# Minibinder substitutions against an NADPH-dependent FMN reductase-like protein

The target was an NADPH-dependent FMN reductase-like domain-containing protein from Mycobacteriaceae.

Target sequence: MKVAIVCGNPKAGSRTLAAARALSSRLADDADITVIELSDFAAELFDWTSERVAAAKRQVLASDVAVVASPTFKASYTGMLKAFLDHFEAGELRGIFAVPFMTIGSDKHYLAAETQLRPVLVELGATVATESCCISMAQLADLDEVVYGWLERNSHGVRIFAVMTTVEKH

Starting binder sequence: GIDNLKEDFRKYIAEGGVAFALKKMREKLKKPGKFSKDEKRKIKSDAFEVLQEHPEEVDKIFKKMLN

Structure prediction before any mutation:
Amino acid sequence: MKVAIVCGNPKAGSRTLAAARALSSRLADDADITVIELSDFAAELFDWTSERVAAAKRQVLASDVAVVASPTFKASYTGMLKAFLDHFEAGELRGIFAVPFMTIGSDKHYLAAETQLRPVLVELGATVATESCCISMAQLADLDEVVYGWLERNSHGVRIFAVMTTVEKH
Amino acid sequence: GIDNLKEDFRKYIAEGGVAFALKKMREKLKKPGKFSKDEKRKIKSDAFEVLQEHPEEVDKIFKKMLN
């Protein structure tokens, strides 16, 4: 299973990325993770001819699963993540399974990933087969238990990912 | 032809179960030059939608993959 993590955190190596990695590594025993840190080429995100942005798009399009990860800014995902997502045409993520993934600082924002990020990924054509993953700063202390709980609640969607990706690789 | 992919996939499930239908999907995706990149993505997306209707059979296949 090829997993791309798209991280929209303004700083590289974020706790948001660490949490997204913990989830991604547990989607399958053979998960092959590629990390796309948007902050590494943030200055090019409004350049429609950027080769670094084009290369990042190709990494997403080559994956089986995209974990699209952001902290919560203004009750939503980051503007930097949106700038990257704007490089995809509507429907271009067809056949890519996406997990909307957000970290939150306040329980008031527990629906941010579901109401703000998921609709964009669906517009781009991604299949969202699970709940959006939403992890509070307090939950980061118990990350393994939180990730395990999310996987159990979403075991049907995760299992479909596994059986579908095995068929494609053979 | 990919207009009736969901109905074709459901017919395969009725004929031989989810495992049989997945085998048929794999055969379609392996045929060189038969489907464009976008058509292959549609085949995967439509199969995923239908598989959501069959959680018990998906679980059986998944458990066999672990052993």
């Amino acid at each position: 299973m090829k997993v791309a993590i798209v991280c929209g955190n303004p700083k590289a190596g974020s706790r948001t990325l660490a949490a997204a990695r913990a989830l991604s590594s547990r989607l399958a025993d053979d998960a092959d993770i590629t990390v796309i840190e948007l902050s590494d080429f943030a200055a090019e995100l409004f350049d429609w001819t950027s080769e670094r942005v084009a290369a990042a798009k190709r990494q997403v399009l080559a994956s089986d699963v995209a974990v699209v990860a952001s902290p919560t800014f203004k009750a939503s995902y980051t503007g930097m993540l949106k700038a990257f997502l704007d490089h995809f045409e509507a429907g271009e993520l067809r056949g890519i399974f996406a997990v909307p993934f957000m970290t939150i600082g306040s329980d008031k924002h527990y629906l941010a990933a579901e109401t703000q990020l998921r609709p964009v990924l669906v517009e781009l054509g991604a299949t969202v087969a699970t709940e959006s993953c939403c992890i509070s700063m307090a939950q980061l202390a118990d990350l393994d238990e939180v990730v395990y709980g999310w996987l159990e609640r979403n075991s049907h969607g995760v299992r479909i990912f596994a059986v579908m990706t095995t068929v494609e690789k053979h | 032809g990919i207009d009736n992919l969901k109905e074709d996939f459901r017919k395969y499930i009725a004929e031989g179960g989810v495992a049989f239908a997945l085998k048929k999907m794999r055969e379609k995706l392996k045929k060189p030059g038969k489907f464009s990149k976008d058509e292959k993505r549609k085949i995967k997306s439509d199969a995923f939608e239908v598989l959501q209707e069959h959680p018990e059979e998906v679980d059986k296949i998944f458990k066999k993959m672990l052993n």

All structures and binding effects described here were evaluated in silico, and none was measured.

## 1. Leu22Arg and Asp59Ser

The binder mutant carrying Leu22Arg and Asp59Ser underperformed the starting design in silico. Leu22, in binder helix 2, had rested against target Val163 and Val167, while Asp59, in helix 4, had formed a salt bridge with target Arg159. The mutant could not be placed reliably on the target, so its new contacts were unknown. A charged arginine plausibly suited the valine surface poorly, but the effects of the two substitutions could not be separated. The starting design remained the running best.

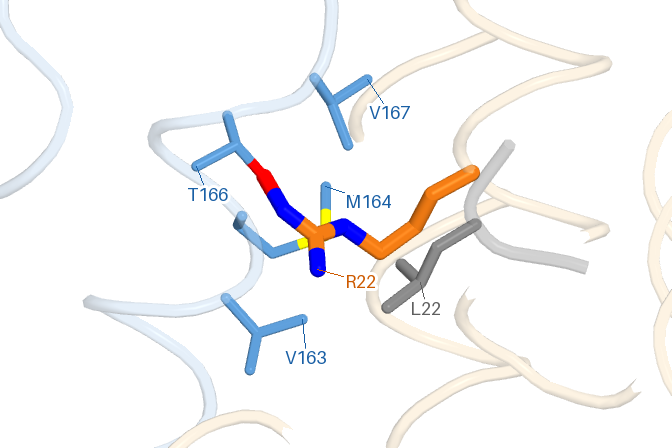
Leu22Arg beside target Val163 and Val167, with the old side chain in gray, the new one in orange and target residues in blue. These views use one predicted model apiece and draw its polar contacts as dashes; the text follows the consensus of the predictions, so the two can differ.

## 2. Arg41Asp and Ala47Pro

Arg41Asp with Ala47Pro, both in binder helix 3, was predicted to be deleterious. Arg41 had donated a hydrogen bond to the backbone of target Glu92 and lain against target Arg94, and Ala47 had touched target Met164. No dependable binding geometry emerged. Aspartate cannot replace arginine as a donor, and proline can distort a helix, so either could have been responsible. Neither was kept.

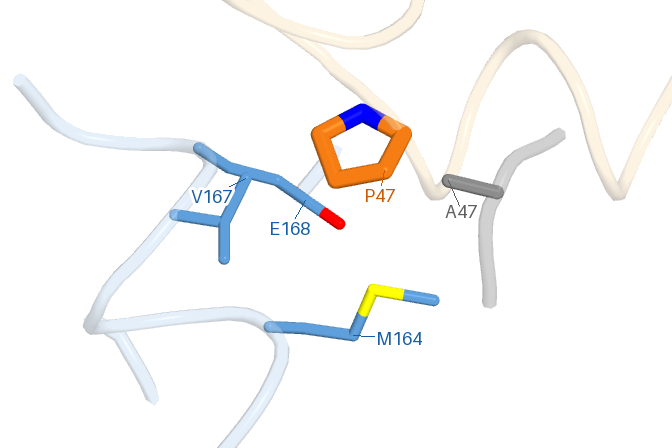
Ala47Pro near target Met164, Val167 and Glu168.

## 3. Gln52Glu

Gln52Glu, in binder helix 3, was predicted to be neutral. Glutamate leaned on target Ile160 as glutamine had, and binder Arg26 picked up a hydrogen bond to the backbone of target Val163. The two side chains have nearly the same shape, which probably preserved the packing, and the added charge found no partner. The running best was unchanged.

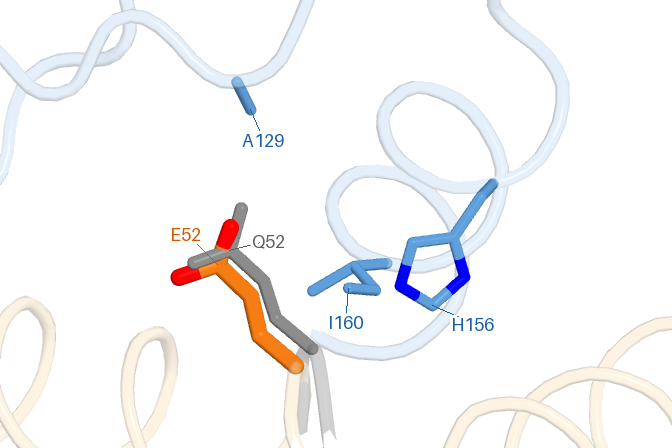
Gln52Glu with target Ala129, His156 and Ile160.

## 4. Leu29Met and Phe48Trp

With Leu29Met and Phe48Trp in the binder, the modelled interaction got weaker. Leu29, in helix 2, had only grazed target Glu168. Phe48, in helix 3, had sat among target Phe97, Thr127, Ala129, Ile160 and Phe161. The mutant's position on the target was uncertain. Tryptophan may have been too bulky for that enclosed site, although it was not tested alone. Both substitutions were dropped.

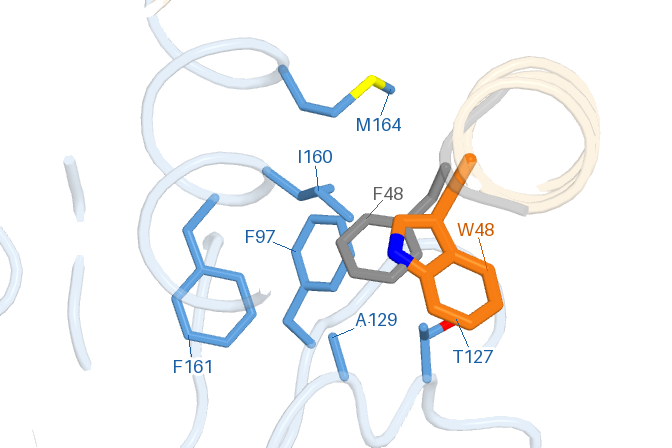
Phe48Trp among target Phe97, Thr127, Ala129, Ile160, Phe161 and Met164.

## 5. Leu29Met and Pro55Gly

Pairing Leu29Met with Pro55Gly left the binder's predicted binding about the same. Met29 was as marginal to target Glu168 as leucine had been. In helix 4, glycine gave up most of the contact that Pro55 had made with target His156, while binder Val58 gained contact with target Val163. Since Met29 was tolerated here, tryptophan became the likelier cause of the previous mutant's decline. The starting design stayed the running best.

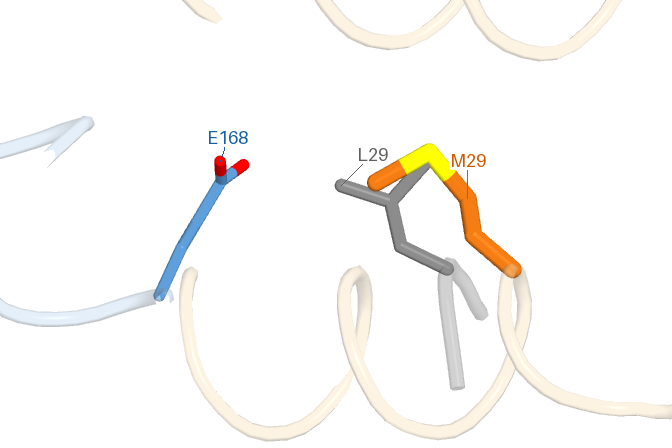
Leu29Met next to target Glu168.

## 6. Leu22Ala and Arg41Lys

Leu22Ala together with Arg41Lys was expected to hurt binding, and the pair was not adopted. With no trustworthy model of the complex, only the old contacts could guide interpretation. Alanine would reach less far than binder Leu22 toward target Val163 and Val167. Lysine would retain the charge of binder Arg41 but lack the flat guanidinium group, perhaps disturbing the contacts with target Glu92 and Arg94. Both positions had appeared in earlier underperforming pairs, yet neither had been isolated.

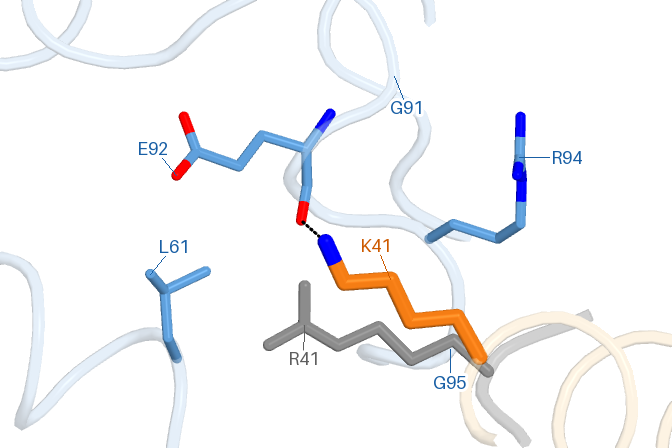
Arg41Lys near target Leu61, Glu92, Arg94 and Gly95.

## 7. Lys30Glu

Lys30Glu, in binder helix 2, made no appreciable difference in silico. Lysine had just brushed target His170, and glutamate made similarly faint contact with target His170 and Val167. Elsewhere, binder Lys63 came close to the like-charged target Arg159. Position 30 probably lay too far toward the rim for a charge reversal to matter, and the substitution was not retained.

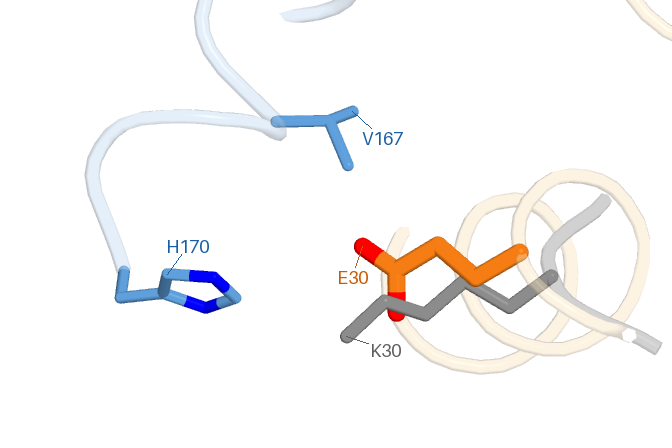
Lys30Glu beside target Val167 and His170.

## 8. Asp59Pro

The predicted effect of Asp59Pro, in binder helix 4, was neutral. The salt bridge to target Arg159 disappeared, leaving only a glancing contact. Binder Lys44 gained a salt bridge with target Asp64, binder Val58 reached target His156, and binder Phe48 lost touch with target Ala129. The ion pair at position 59 therefore seemed dispensable, though the other shifts may have compensated for it. The running best did not change.

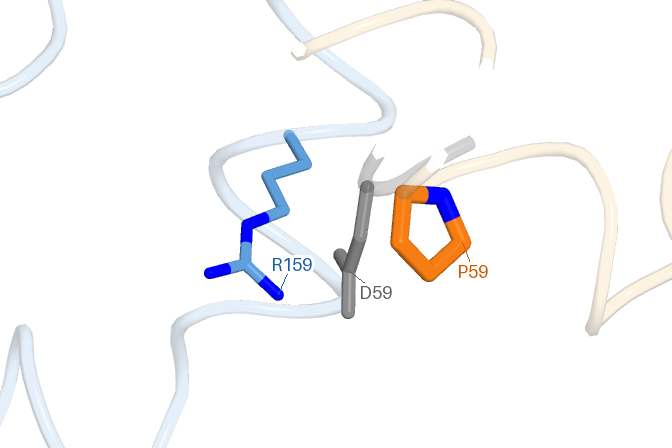
Asp59Pro opposite target Arg159.

## 9. Arg26Ser and Gln52Asp

The combination of Arg26Ser and Gln52Asp underperformed in silico and was set aside. Arg26, in binder helix 2, had lain against target Val167, and binder Gln52 against target Ile160. No binding arrangement was predicted with confidence. Both substitutions shortened side chains that had covered hydrophobic target residues. Because glutamate had been tolerated at 52, any harm from aspartate more likely reflected its shorter reach or lower helix propensity than its charge.

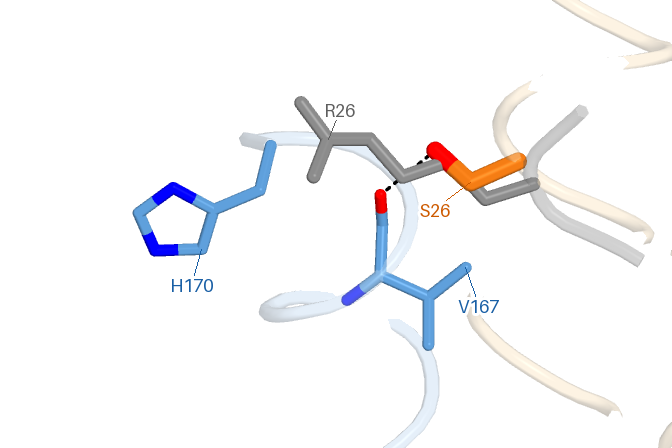
Arg26Ser near target Val167 and His170.

## 10. Lys44Asn

On its own, Lys44Asn in binder helix 3 was predicted to be deleterious. Lysine had run alongside target Glu168 and formed a salt bridge with it. The mutant had no well-defined placement, but a short, uncharged asparagine could not supply that ion pair. This suggested that length, positive charge or both mattered at position 44, and lysine was retained.

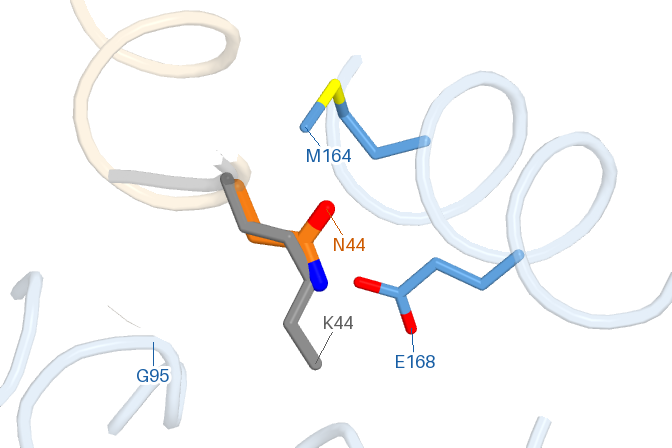
Lys44Asn, with the mutant laid onto the earlier design's pose, near target Gly95, Met164 and Glu168.

## 11. Phe48Gln

Phe48Gln, in binder helix 3, outperformed the running best in silico by a large margin. Phenylalanine had made only packing contacts, with target Phe97, Thr127, Ala129, Ile160 and Phe161. Glutamine still touched target Phe97 and Thr127, added contact with Gly95 and Met164, and hydrogen-bonded to both Thr127 and the Gly95 backbone. Binder Gln52 now reached target Ala129, and binder Lys63 approached the like-charged target Arg159.

Although the site looked hydrophobic, it was bordered by loops with polar groups that an aromatic ring had left unpaired. A slimmer, flexible amide could apparently satisfy them, a reading also consistent with the result for the tryptophan-containing mutant. This mutant became the running best.

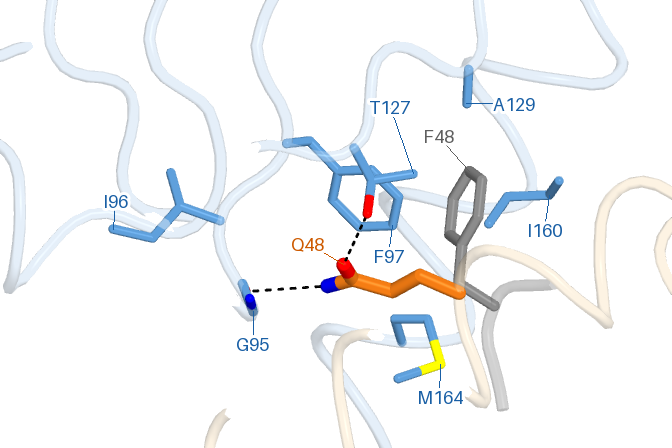
Phe48Gln among target Gly95, Phe97, Thr127, Ala129, Ile160 and Met164.

## 12. Leu51Met and Val58Thr

Adding Leu51Met and Val58Thr to the Gln48 binder weakened the modelled interaction. In helix 3, Met51 kept leucine's contact with target Ile160 but not with Met164. In helix 4, Thr58 kept valine's contacts with target Arg159 and Ile160 but not with His156. Binder Ala47 also parted from target Met164.

New hydrogen bonds, from binder Lys44 to the target Gly95 backbone and from binder Asp59 to target His156, evidently did not make up the difference. Poorer hydrophobic packing around the target helix was a plausible cause, though it could not be assigned to either substitution. Both were discarded.

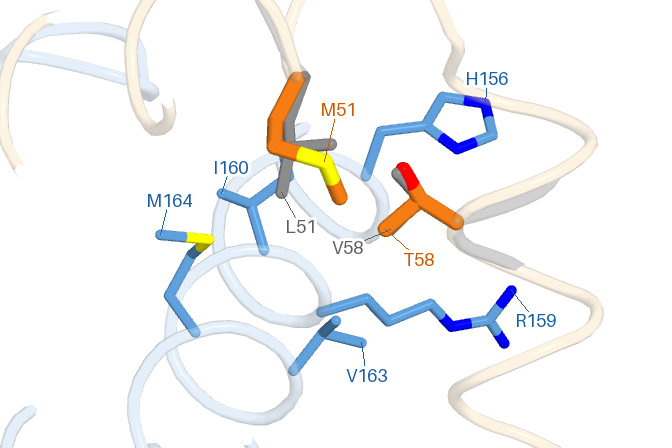
Val58Thr and Leu51Met facing target His156, Arg159, Ile160, Val163 and Met164.

## 13. Phe62Glu

Phe62Glu, in binder helix 4, was expected to hurt binding. The ring had covered target Arg159 and Ala162, whereas glutamate scarcely reached Arg159 and formed no salt bridge. Binder Met65 lost its contact with target Ala162 as well, although binder Leu22 gained one with target Val163. A broad nonpolar side chain seemed more useful here than a charge opposite to the arginine's, and Phe62 stayed.

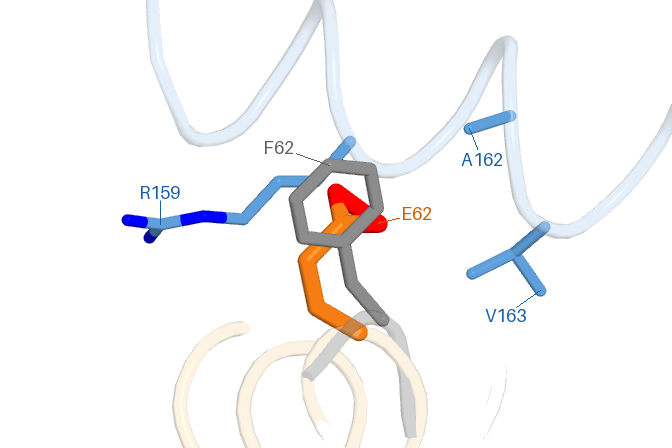
Phe62Glu beside target Arg159, Ala162 and Val163.

## 14. Asp59Tyr

Modelled binding was essentially unchanged by Asp59Tyr in the binder. Tyrosine lay against target Arg159 without the former salt bridge, and binder Lys63 was no longer close to that arginine. As with proline, losing the ion pair carried no evident net cost, perhaps because it was exposed to solvent. The running best kept Asp59.

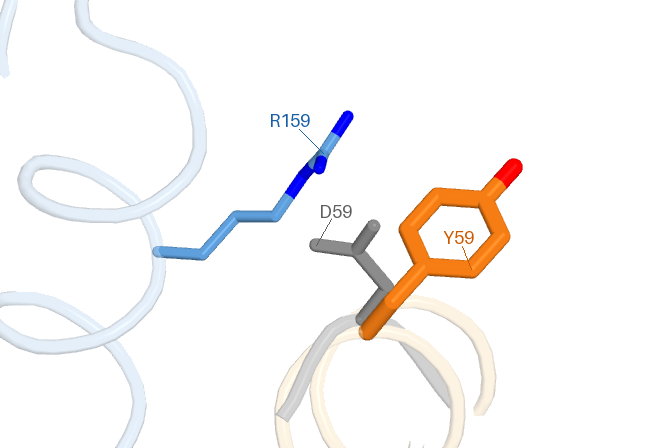
Asp59Tyr against target Arg159.

## 15. Gln52Ile and Ile61Leu

Gln52Ile combined with Ile61Leu was predicted to be beneficial. Binder Ile52 preserved glutamine's contacts with target Ala129 and Ile160, and its backbone formed a hydrogen bond with target His156. Leu61, in binder helix 4, met target Val163 as isoleucine had. Binder Leu22 and Val58 also gained contact with that valine, while packing was lost between binder Met25 and target Val167, binder Lys44 and target Glu168, and binder Ala47 and target Met164.

A nonpolar side chain at 52 may have matched its hydrophobic neighbors better, and leucine may have helped the binder settle around target Val163. Neither was tested alone, and both were carried into the new running best.

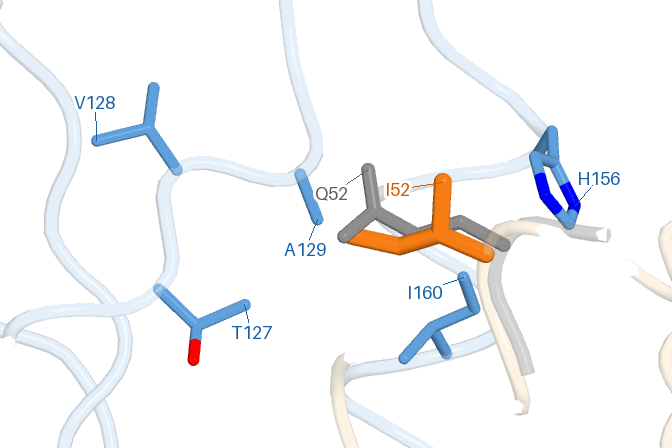
Gln52Ile near target Thr127, Ala129, His156 and Ile160.

## 16. Met25Pro

With Met25Pro in binder helix 2, the modelled interaction became far weaker. Methionine had rested on target Met164, but proline held no consistent contact with the target. Binder Leu22 and Val58 lost target Val163, and binder Arg26 lost target Val167. Binder Lys44 gained contacts with target Gly95 and Glu168, and binder Phe62 with target Val163, without offsetting the decline. Proline probably both removed a hydrophobic contact and distorted the helix that presented its neighbors. It was not kept.

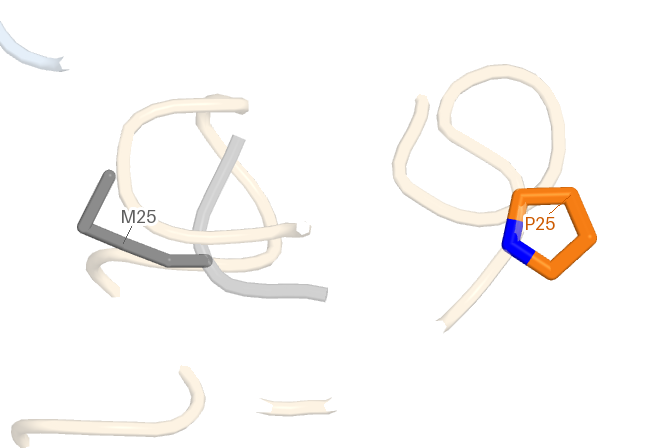
Met25Pro, with the old binder laid onto the new pose and no target residue close enough to be drawn.

## The best design

The best design overall carried Phe48Gln, Gln52Ile and Ile61Leu. It far outperformed the starting design in silico, and its interface was predicted with confidence.

Final binder sequence: GIDNLKEDFRKYIAEGGVAFALKKMREKLKKPGKFSKDEKRKIKSDAQEVLIEHPEEVDKLFKKMLN

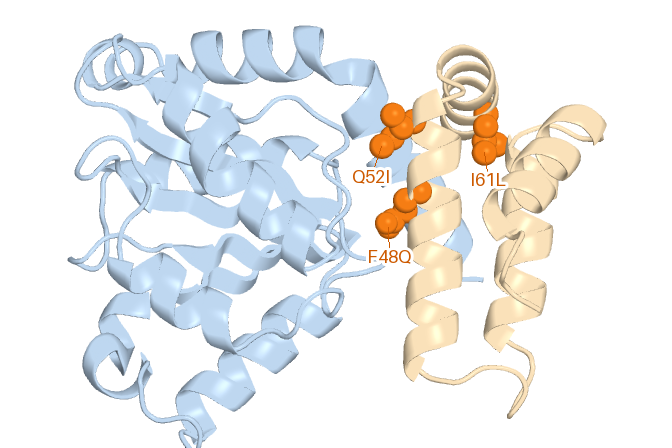
The whole final complex, with the target in pale blue, the binder in pale orange and the side chains that differ from the start as orange spheres.

## What the predictions favored

The predictions favored hydrophobic coverage of the target helix running from His156 to Glu168. Binder Leu22, Met25, Leu51, Ile52, Val58, Leu61 and Met65 supplied it, mainly over target Ile160, Val163, Met164 and Val167. Binder position 62 preferred phenylalanine to glutamate over target Arg159 and Ala162.

The clearest gain came from a slim polar side chain at binder position 48, where glutamine hydrogen-bonded to target Gly95 and Thr127. A long, positive side chain was also favored at binder position 44, opposite target Glu168. Binder positions 30 and 59 tolerated change, as did 29 and 55 when altered together.

The substitutions most clearly to avoid were proline at binder position 25, asparagine at 44 and glutamate at 62. Evidence from paired substitutions also argued, less firmly, against extra bulk at 48, proline at 47, shorter side chains at 26 and 52, and replacing Leu22, Arg41, Leu51 or Val58.